A nanobody against a DUF4258 domain-containing protein

An aspartate projects from a loop of the target, a DUF4258 domain-containing protein from Hyphomicrobiales, between helices that carry both hydrophobic and charged side chains. This is the site a designed nanobody approaches. All structures here are models, and every effect on binding is computed from them rather than measured.

Target sequence: MKQPWSPAFATRTINEIGSSLKLTISYTAHAKQRMLERDLVIGDVKYVLKRGFVHEEPEQSTQVGLYKYKIESRTPNSNNRTVRLIIIPDNTSFWVKIVSIMWSDET

Starting nanobody: EVQLVESGGGVVQPGRSLRLSCAASGFTISSRLMHWVRQAPGKGLEWIGNIYQNGNTYYNPSLKSLVTISRDDSTNTLYLQMNSLRAEDTAIYYCARGGIVLEDGELLFLSWGKGTLVTVSS

Numbering runs sequentially along each chain and follows no antibody scheme. In the starting model, the binder's Arg32 and Leu33 in CDR1 and Gln53 in CDR2 gather around that aspartate, target Asp39. Other CDR2 residues meet target Asn77 in another loop. CDR3 covers target Tyr27, Met35, Leu36 and Ile42, and forms salt bridges with target Lys32 and Lys46. Each candidate is made from, and compared with, the best design so far, called the reference.

With p.Leu102Phe, the binder may well bind the target more avidly, the models predict. Like the leucine, this CDR3 phenylalanine rests against target Tyr27, Lys32 and Ile42, although binder Ile100 loses touch with the lysine. The broader, flat ring presumably fits that patch better. This candidate becomes the reference.

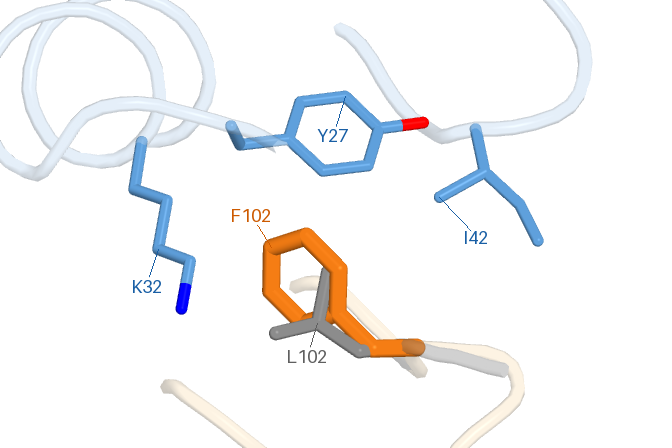
The p.Leu102Phe edit, with the old side chain in gray, the new one in orange, and target Tyr27, Lys32 and Ile42 in blue. Each close-up shows one of several predicted models, with close polar atoms joined by dashes; only those that persist from model to model count as bonds in the text.

With p.Ser31Asn and p.Glu106Trp, the binder likely ranks far below the reference in predicted binding. CDR1 position 31 only grazes target Asp39 with either side chain. In CDR3, tryptophan gives up the salt bridge from Glu106 to target Lys32 and finds no stable partner. The missing charge pair is the likelier cause, though the edits are not separated.

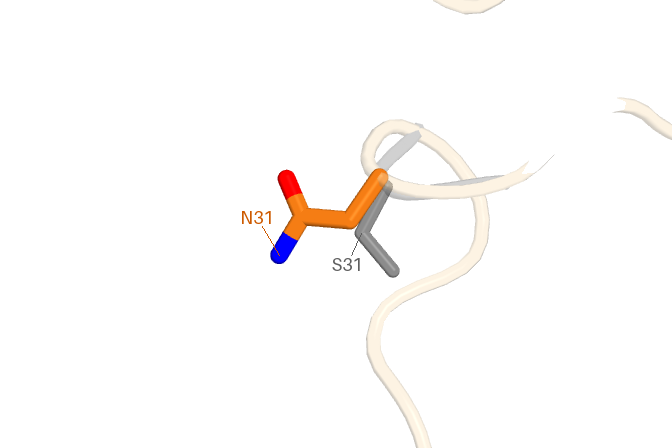
The p.Ser31Asn edit, with no target residue near enough to draw.

The edit p.Arg32His makes predicted binding weaker. Binder Arg32 pairs with target Asp39 and hydrogen-bonds to the backbone of target Leu36, whereas histidine scarcely reaches the aspartate. Shorter and mostly neutral, it seems unable to do either job.

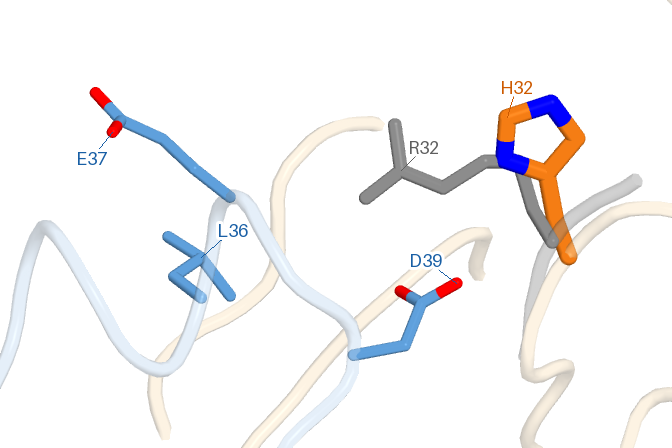
The p.Arg32His edit beside target Leu36, Glu37 and Asp39.

In the event of p.Phe102Pro and p.Leu108Ile, computed affinity will probably decrease sharply. In the reference, both CDR3 residues lean on target Lys32, and Phe102 also covers target Tyr27 and Ile42. The candidate cannot be placed reliably on the target, so its contacts offer no explanation. Proline may distort the loop as well as removing the aromatic surface.

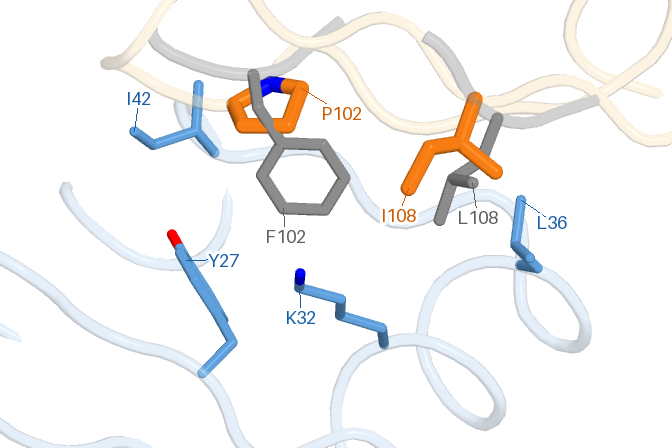
The p.Phe102Pro and p.Leu108Ile edits with target Tyr27, Lys32, Leu36 and Ile42.

With p.Phe102Asp, the binder is expected to bind far less avidly. The ring's packing against target Tyr27, Lys32 and Ile42 dwindles to a faint touch on Ile42. A small carboxylate appears ill suited to this largely nonpolar surface, even with a lysine nearby.

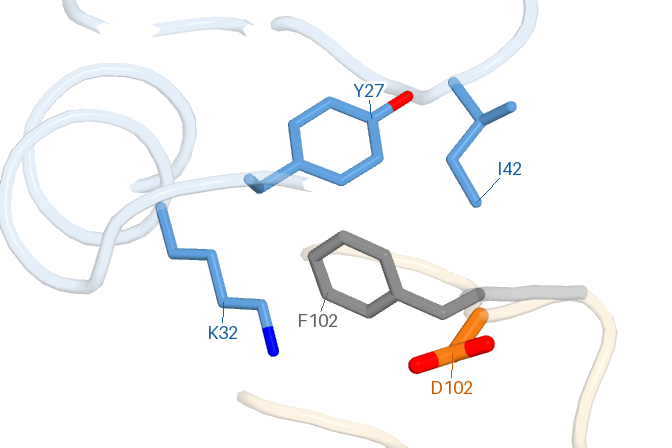
The p.Phe102Asp edit with target Tyr27, Lys32 and Ile42.

With p.Tyr52Asp and p.Val101Trp, the candidate is predicted to rank far below the reference. CDR2 position 52 no longer lies against target Asn77, while CDR3 position 101 still only brushes target Ile42. Binder Leu33 also lets go of target Asp39, and binder Asn54 of target Asn77, suggesting a disturbance that spreads beyond the edited sites.

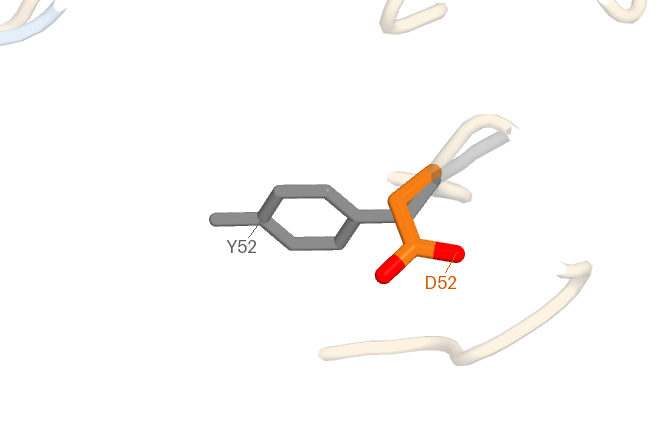
The p.Tyr52Asp edit, with the old binder laid onto the new pose and no target residue close enough to draw.

Together, p.Arg32Lys and p.Glu106Trp make modelled binding much weaker. The binder's new lysine keeps the salt bridge to target Asp39 but lacks arginine's hydrogen bond to the target Leu36 backbone. Tryptophan again forfeits the charge pair with target Lys32. Either loss could contribute.

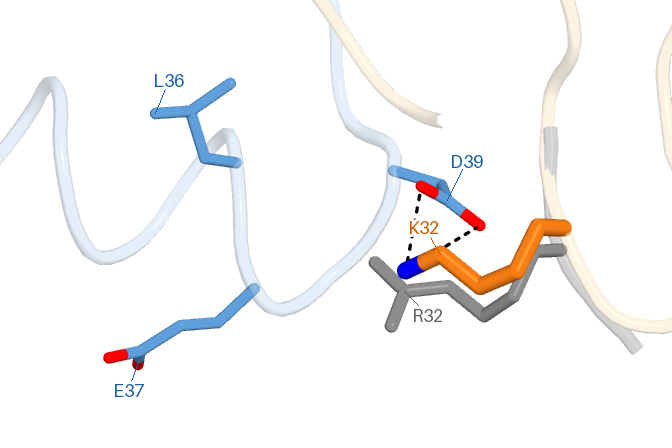
The p.Arg32Lys edit beside target Leu36, Glu37 and Asp39.

Given p.Arg32Glu and p.Tyr52Leu, affinity is predicted to fall steeply. These edits replace the binder's positive partner for target Asp39 and a ring that rests on target Asn77. No dependable model of the complex emerges, so repulsion between the new glutamate and Asp39 remains a conjecture.

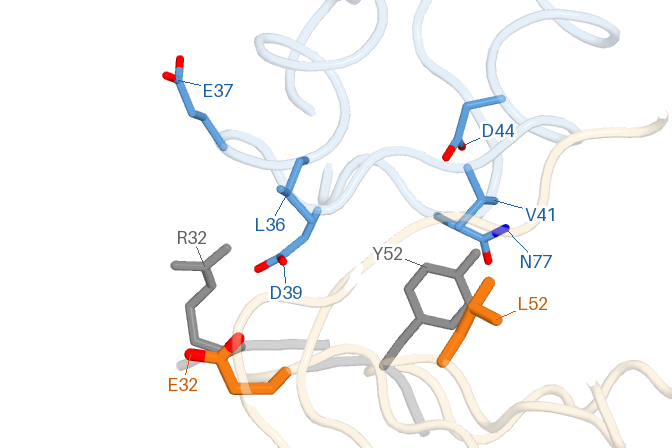
The p.Arg32Glu and p.Tyr52Leu edits with target Leu36, Glu37, Asp39, Val41, Asp44 and Asn77.

With p.Arg32Tyr, the modelled binder may well hold the target far less avidly. Tyrosine merely skims target Asp39, replacing neither the salt bridge nor the bond to the target Leu36 backbone. Bulk and a hydroxyl are apparently no substitute for a charged guanidinium group.

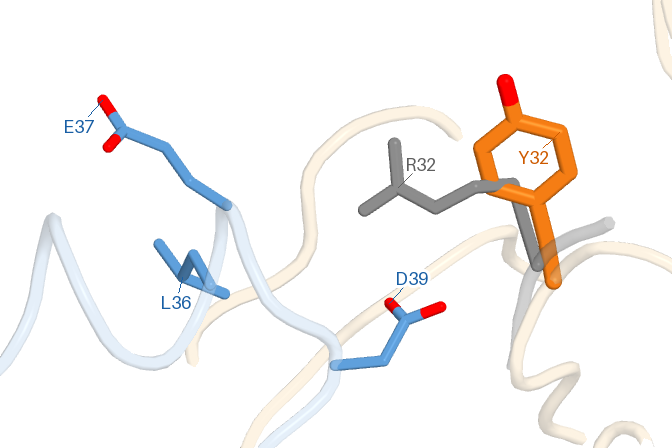
The p.Arg32Tyr edit beside target Leu36, Glu37 and Asp39.

With p.Phe102Trp, the binder likely ranks below the reference in computed binding. The indole keeps target Tyr27, Lys32 and Ile42 and reaches Met35 as well, but binder Glu106 and Leu108 both lose their hold on target Lys32. The larger ring seems to gain surface at its neighbours' expense.

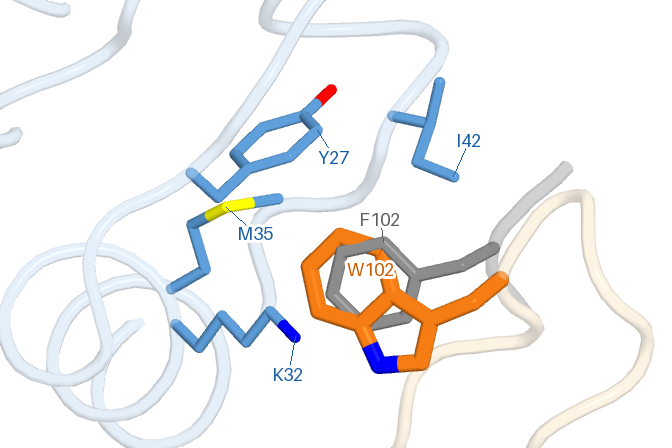
The p.Phe102Trp edit among target Tyr27, Lys32, Met35 and Ile42.

The pair p.Asn54Gly and p.Glu103Asp makes predicted binding stronger. Glycine in CDR2 gives up a hydrogen bond to target Asn77. The shorter acid in CDR3 keeps its salt bridge with target Lys46 but leaves target Ile42. These contacts do not explain the gain, which might reflect easier loop geometry and cannot be assigned to either edit. Both pass into the new reference.

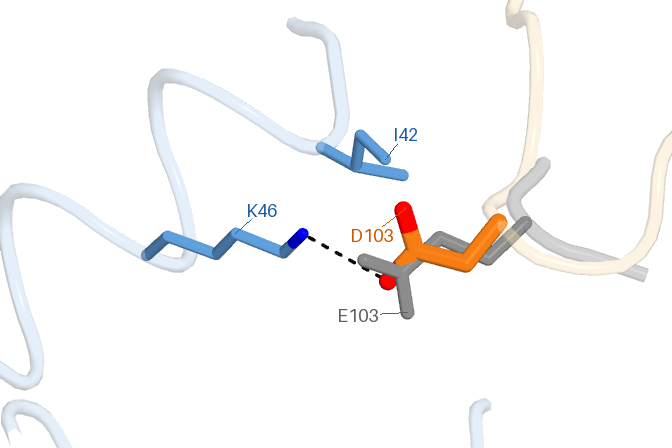
The p.Glu103Asp edit with target Ile42 and Lys46.

In the event of p.Arg32Pro, affinity is expected to decrease greatly. Proline hardly meets target Asp39, arginine's salt bridge and backbone bond both disappear, and binder Gln53 loses its hydrogen bond to the aspartate too. Besides removing the charge, proline may reshape CDR1.

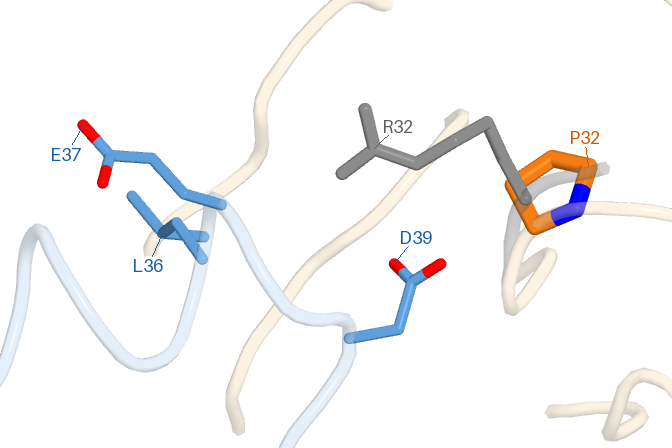
The p.Arg32Pro edit beside target Leu36, Glu37 and Asp39.

With p.Leu33Asn and p.Leu110Met, the binder is predicted to bind less avidly. Its Asn33 hydrogen-bonds to target Asp39 without leucine's packing, while Met110 in CDR3 stays against target Leu36. Hydrogen bonds vanish between binder Arg32 and the target Leu36 backbone, and from binder Asn56 and Tyr58 to target Asn77, hinting at a shifted fit.

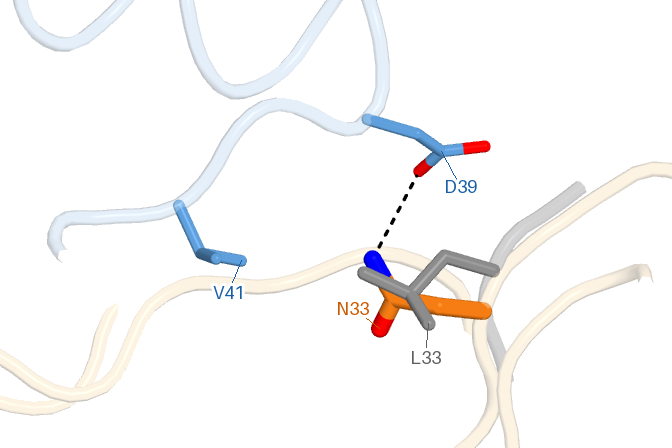
The p.Leu33Asn edit with target Asp39 and Val41.

With p.Tyr52Thr and p.Gly98Lys, the candidate's expected binding ranks far below that of the reference. Threonine fails to keep the contact with target Asn77. The CDR3 lysine gains a salt bridge to target Asp39, which glycine only grazed, but binder Leu33 loses that aspartate and binder Arg32 loses its bond to the target backbone. The new charge pair may be displacing established contacts.

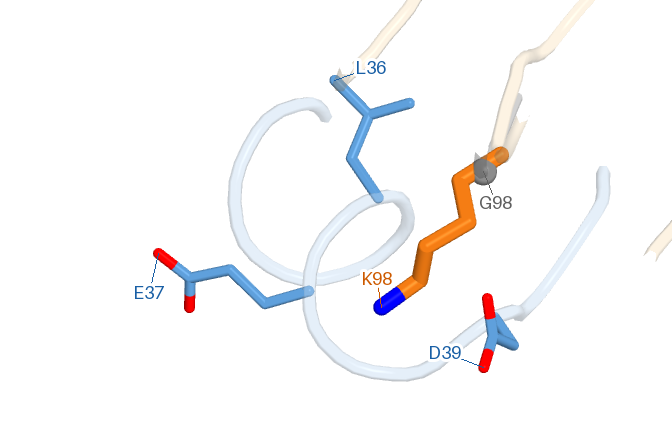
The p.Gly98Lys edit beside target Leu36, Glu37 and Asp39.

Combining p.Ile100Leu and p.Val101Thr makes computed binding much weaker. Binder Leu100 retains target Met35 and Leu36 and adds Val41, and position 101 remains at the fringe of target Ile42. The contacts leave the drop unexplained; altered branching or polarity might unsettle CDR3.

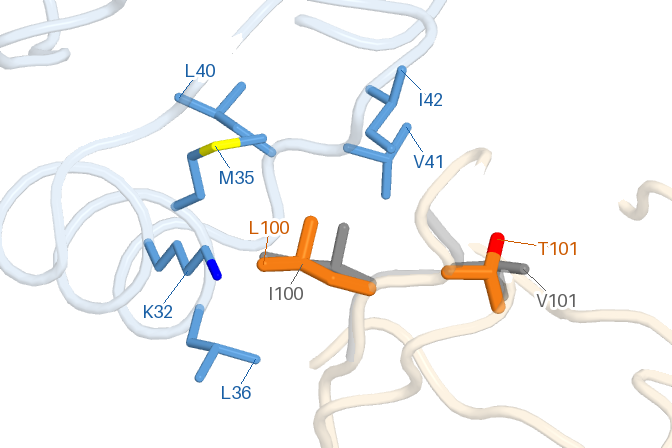
The p.Ile100Leu and p.Val101Thr edits with target Lys32, Met35, Leu36, Leu40, Val41 and Ile42.

Following p.Tyr52Lys and p.Leu110Phe, modelled affinity will probably drop steeply. Lysine makes only glancing contact with target Asn77, where tyrosine sat closely, and phenylalanine extends from target Leu36 to Glu37. Binder Arg32, Leu33 and Asn56 lose hydrogen bonds to target Leu36, Asp39 and Asn77 respectively, which the added surface apparently cannot offset.

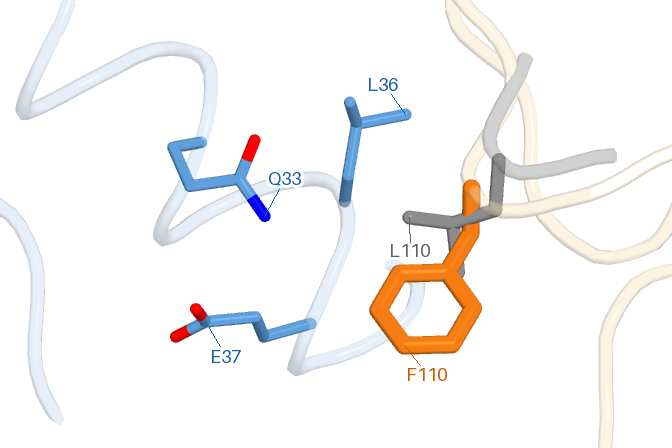
The p.Leu110Phe edit with target Gln33, Leu36 and Glu37.

With p.Gly98Lys alone, the binder may well bind far less avidly, according to the prediction. The lysine now hydrogen-bonds to the backbone of target Glu37. Meanwhile binder Leu33 stops packing against target Asp39, and the bonds from binder Arg32 to target Leu36 and binder Asn56 to target Asn77 break. Glycine probably serves by leaving room near the aspartate.

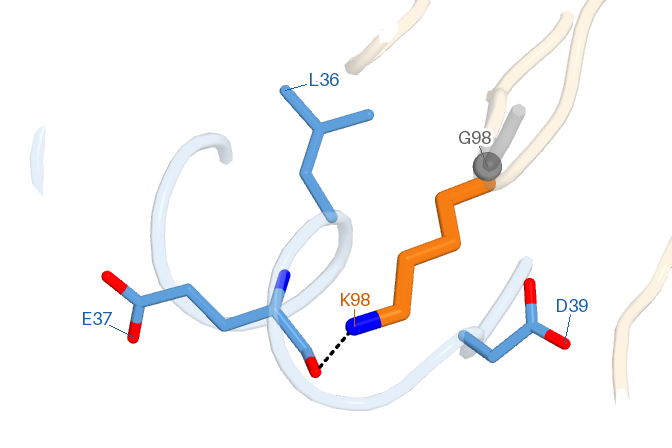
The p.Gly98Lys edit with target Leu36, Glu37 and Asp39.

With p.Ser31Asn and p.Leu33Tyr, the candidate is predicted to rank below the reference. Binder position 31 remains peripheral, and Tyr33 preserves the contacts with target Asp39 while adding Val41. However, binder Gln53 loses target Asp39, and binder Tyr52 and Asn56 lose target Asn77. The larger ring may crowd CDR2.

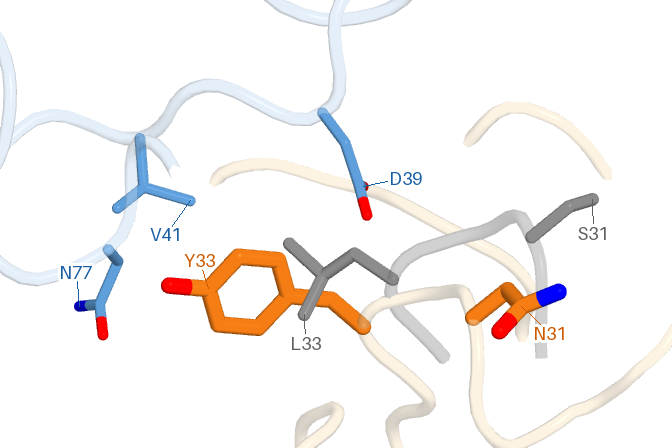
The p.Leu33Tyr and p.Ser31Asn edits with target Asp39, Val41 and Asn77.

Together, p.Tyr52Phe and p.Leu110Arg make predicted binding stronger. Binder Phe52 keeps target Asn77 and also meets target Val41, a nonpolar neighbour that may suit a ring without a hydroxyl. Arg110 lies against target Leu36 as leucine did. The gain comes although binder Arg32 loses its bond to the target backbone and binder Tyr58 its packing against target Asn77. Neither edit can be credited alone, and both are kept.

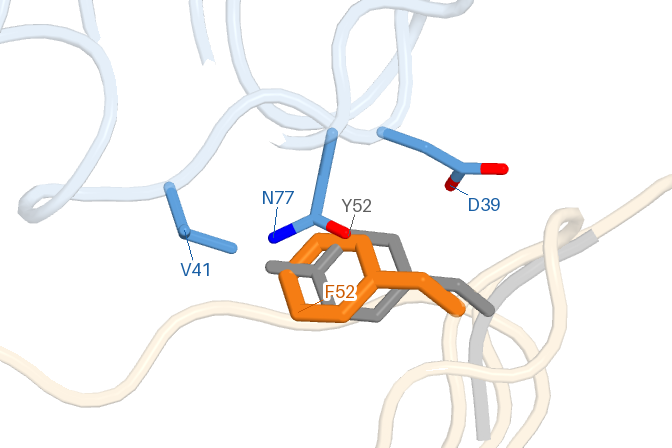
The p.Tyr52Phe edit with target Asp39, Val41 and Asn77.

The best design overall carries p.Tyr52Phe, p.Asn54Gly, p.Leu102Phe, p.Glu103Asp and p.Leu110Arg. It is predicted to bind far better than the starting nanobody, and its interface is modelled with confidence.

Final nanobody: EVQLVESGGGVVQPGRSLRLSCAASGFTISSRLMHWVRQAPGKGLEWIGNIFQGGNTYYNPSLKSLVTISRDDSTNTLYLQMNSLRAEDTAIYYCARGGIVFDDGELLFRSWGKGTLVTVSS

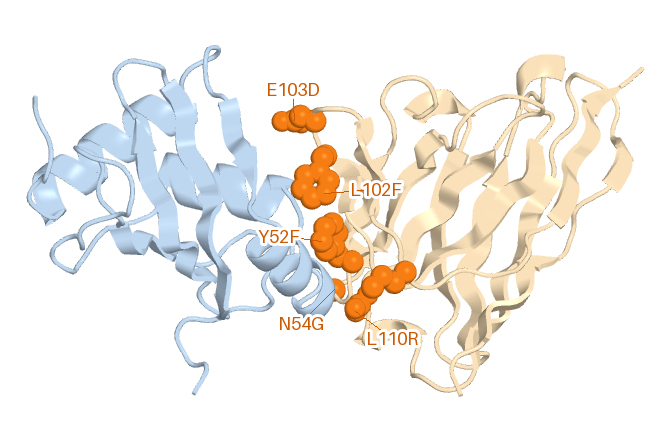
The whole final complex, with the target in pale blue, the binder in pale orange and the side chains that differ from the start as orange spheres.

The predictions favor a binder that surrounds target Asp39 without crowding it: Arg32 supplies the opposite charge, Leu33 a backbone hydrogen bond and packing, Gln53 a further hydrogen bond, and Gly98, it seems, the space. The arginine's bond to the target backbone appears dispensable, since the best design lacks it. At target Asn77, the models prefer an aromatic ring at binder position 52, with Asn56 and Tyr58 providing hydrogen bonds.

In CDR3, they favor phenylalanine at 102 against target Tyr27, Lys32 and Ile42, ahead of leucine and tryptophan and far ahead of aspartate. Binder Ile100, Leu108 and Arg110 cover the helical surface around target Leu36, while acids at binder positions 103 and 106 pair with target Lys46 and Lys32. The predictions argue against replacing binder Arg32 or putting a lysine at 98. Less directly, because the evidence comes from paired edits, they also discourage removing the ring at 52 or the charge at 106, changing Leu33, or altering Ile100 and Val101 together. Larger side chains that gain a contact while dislodging their neighbours generally fare worse in these models.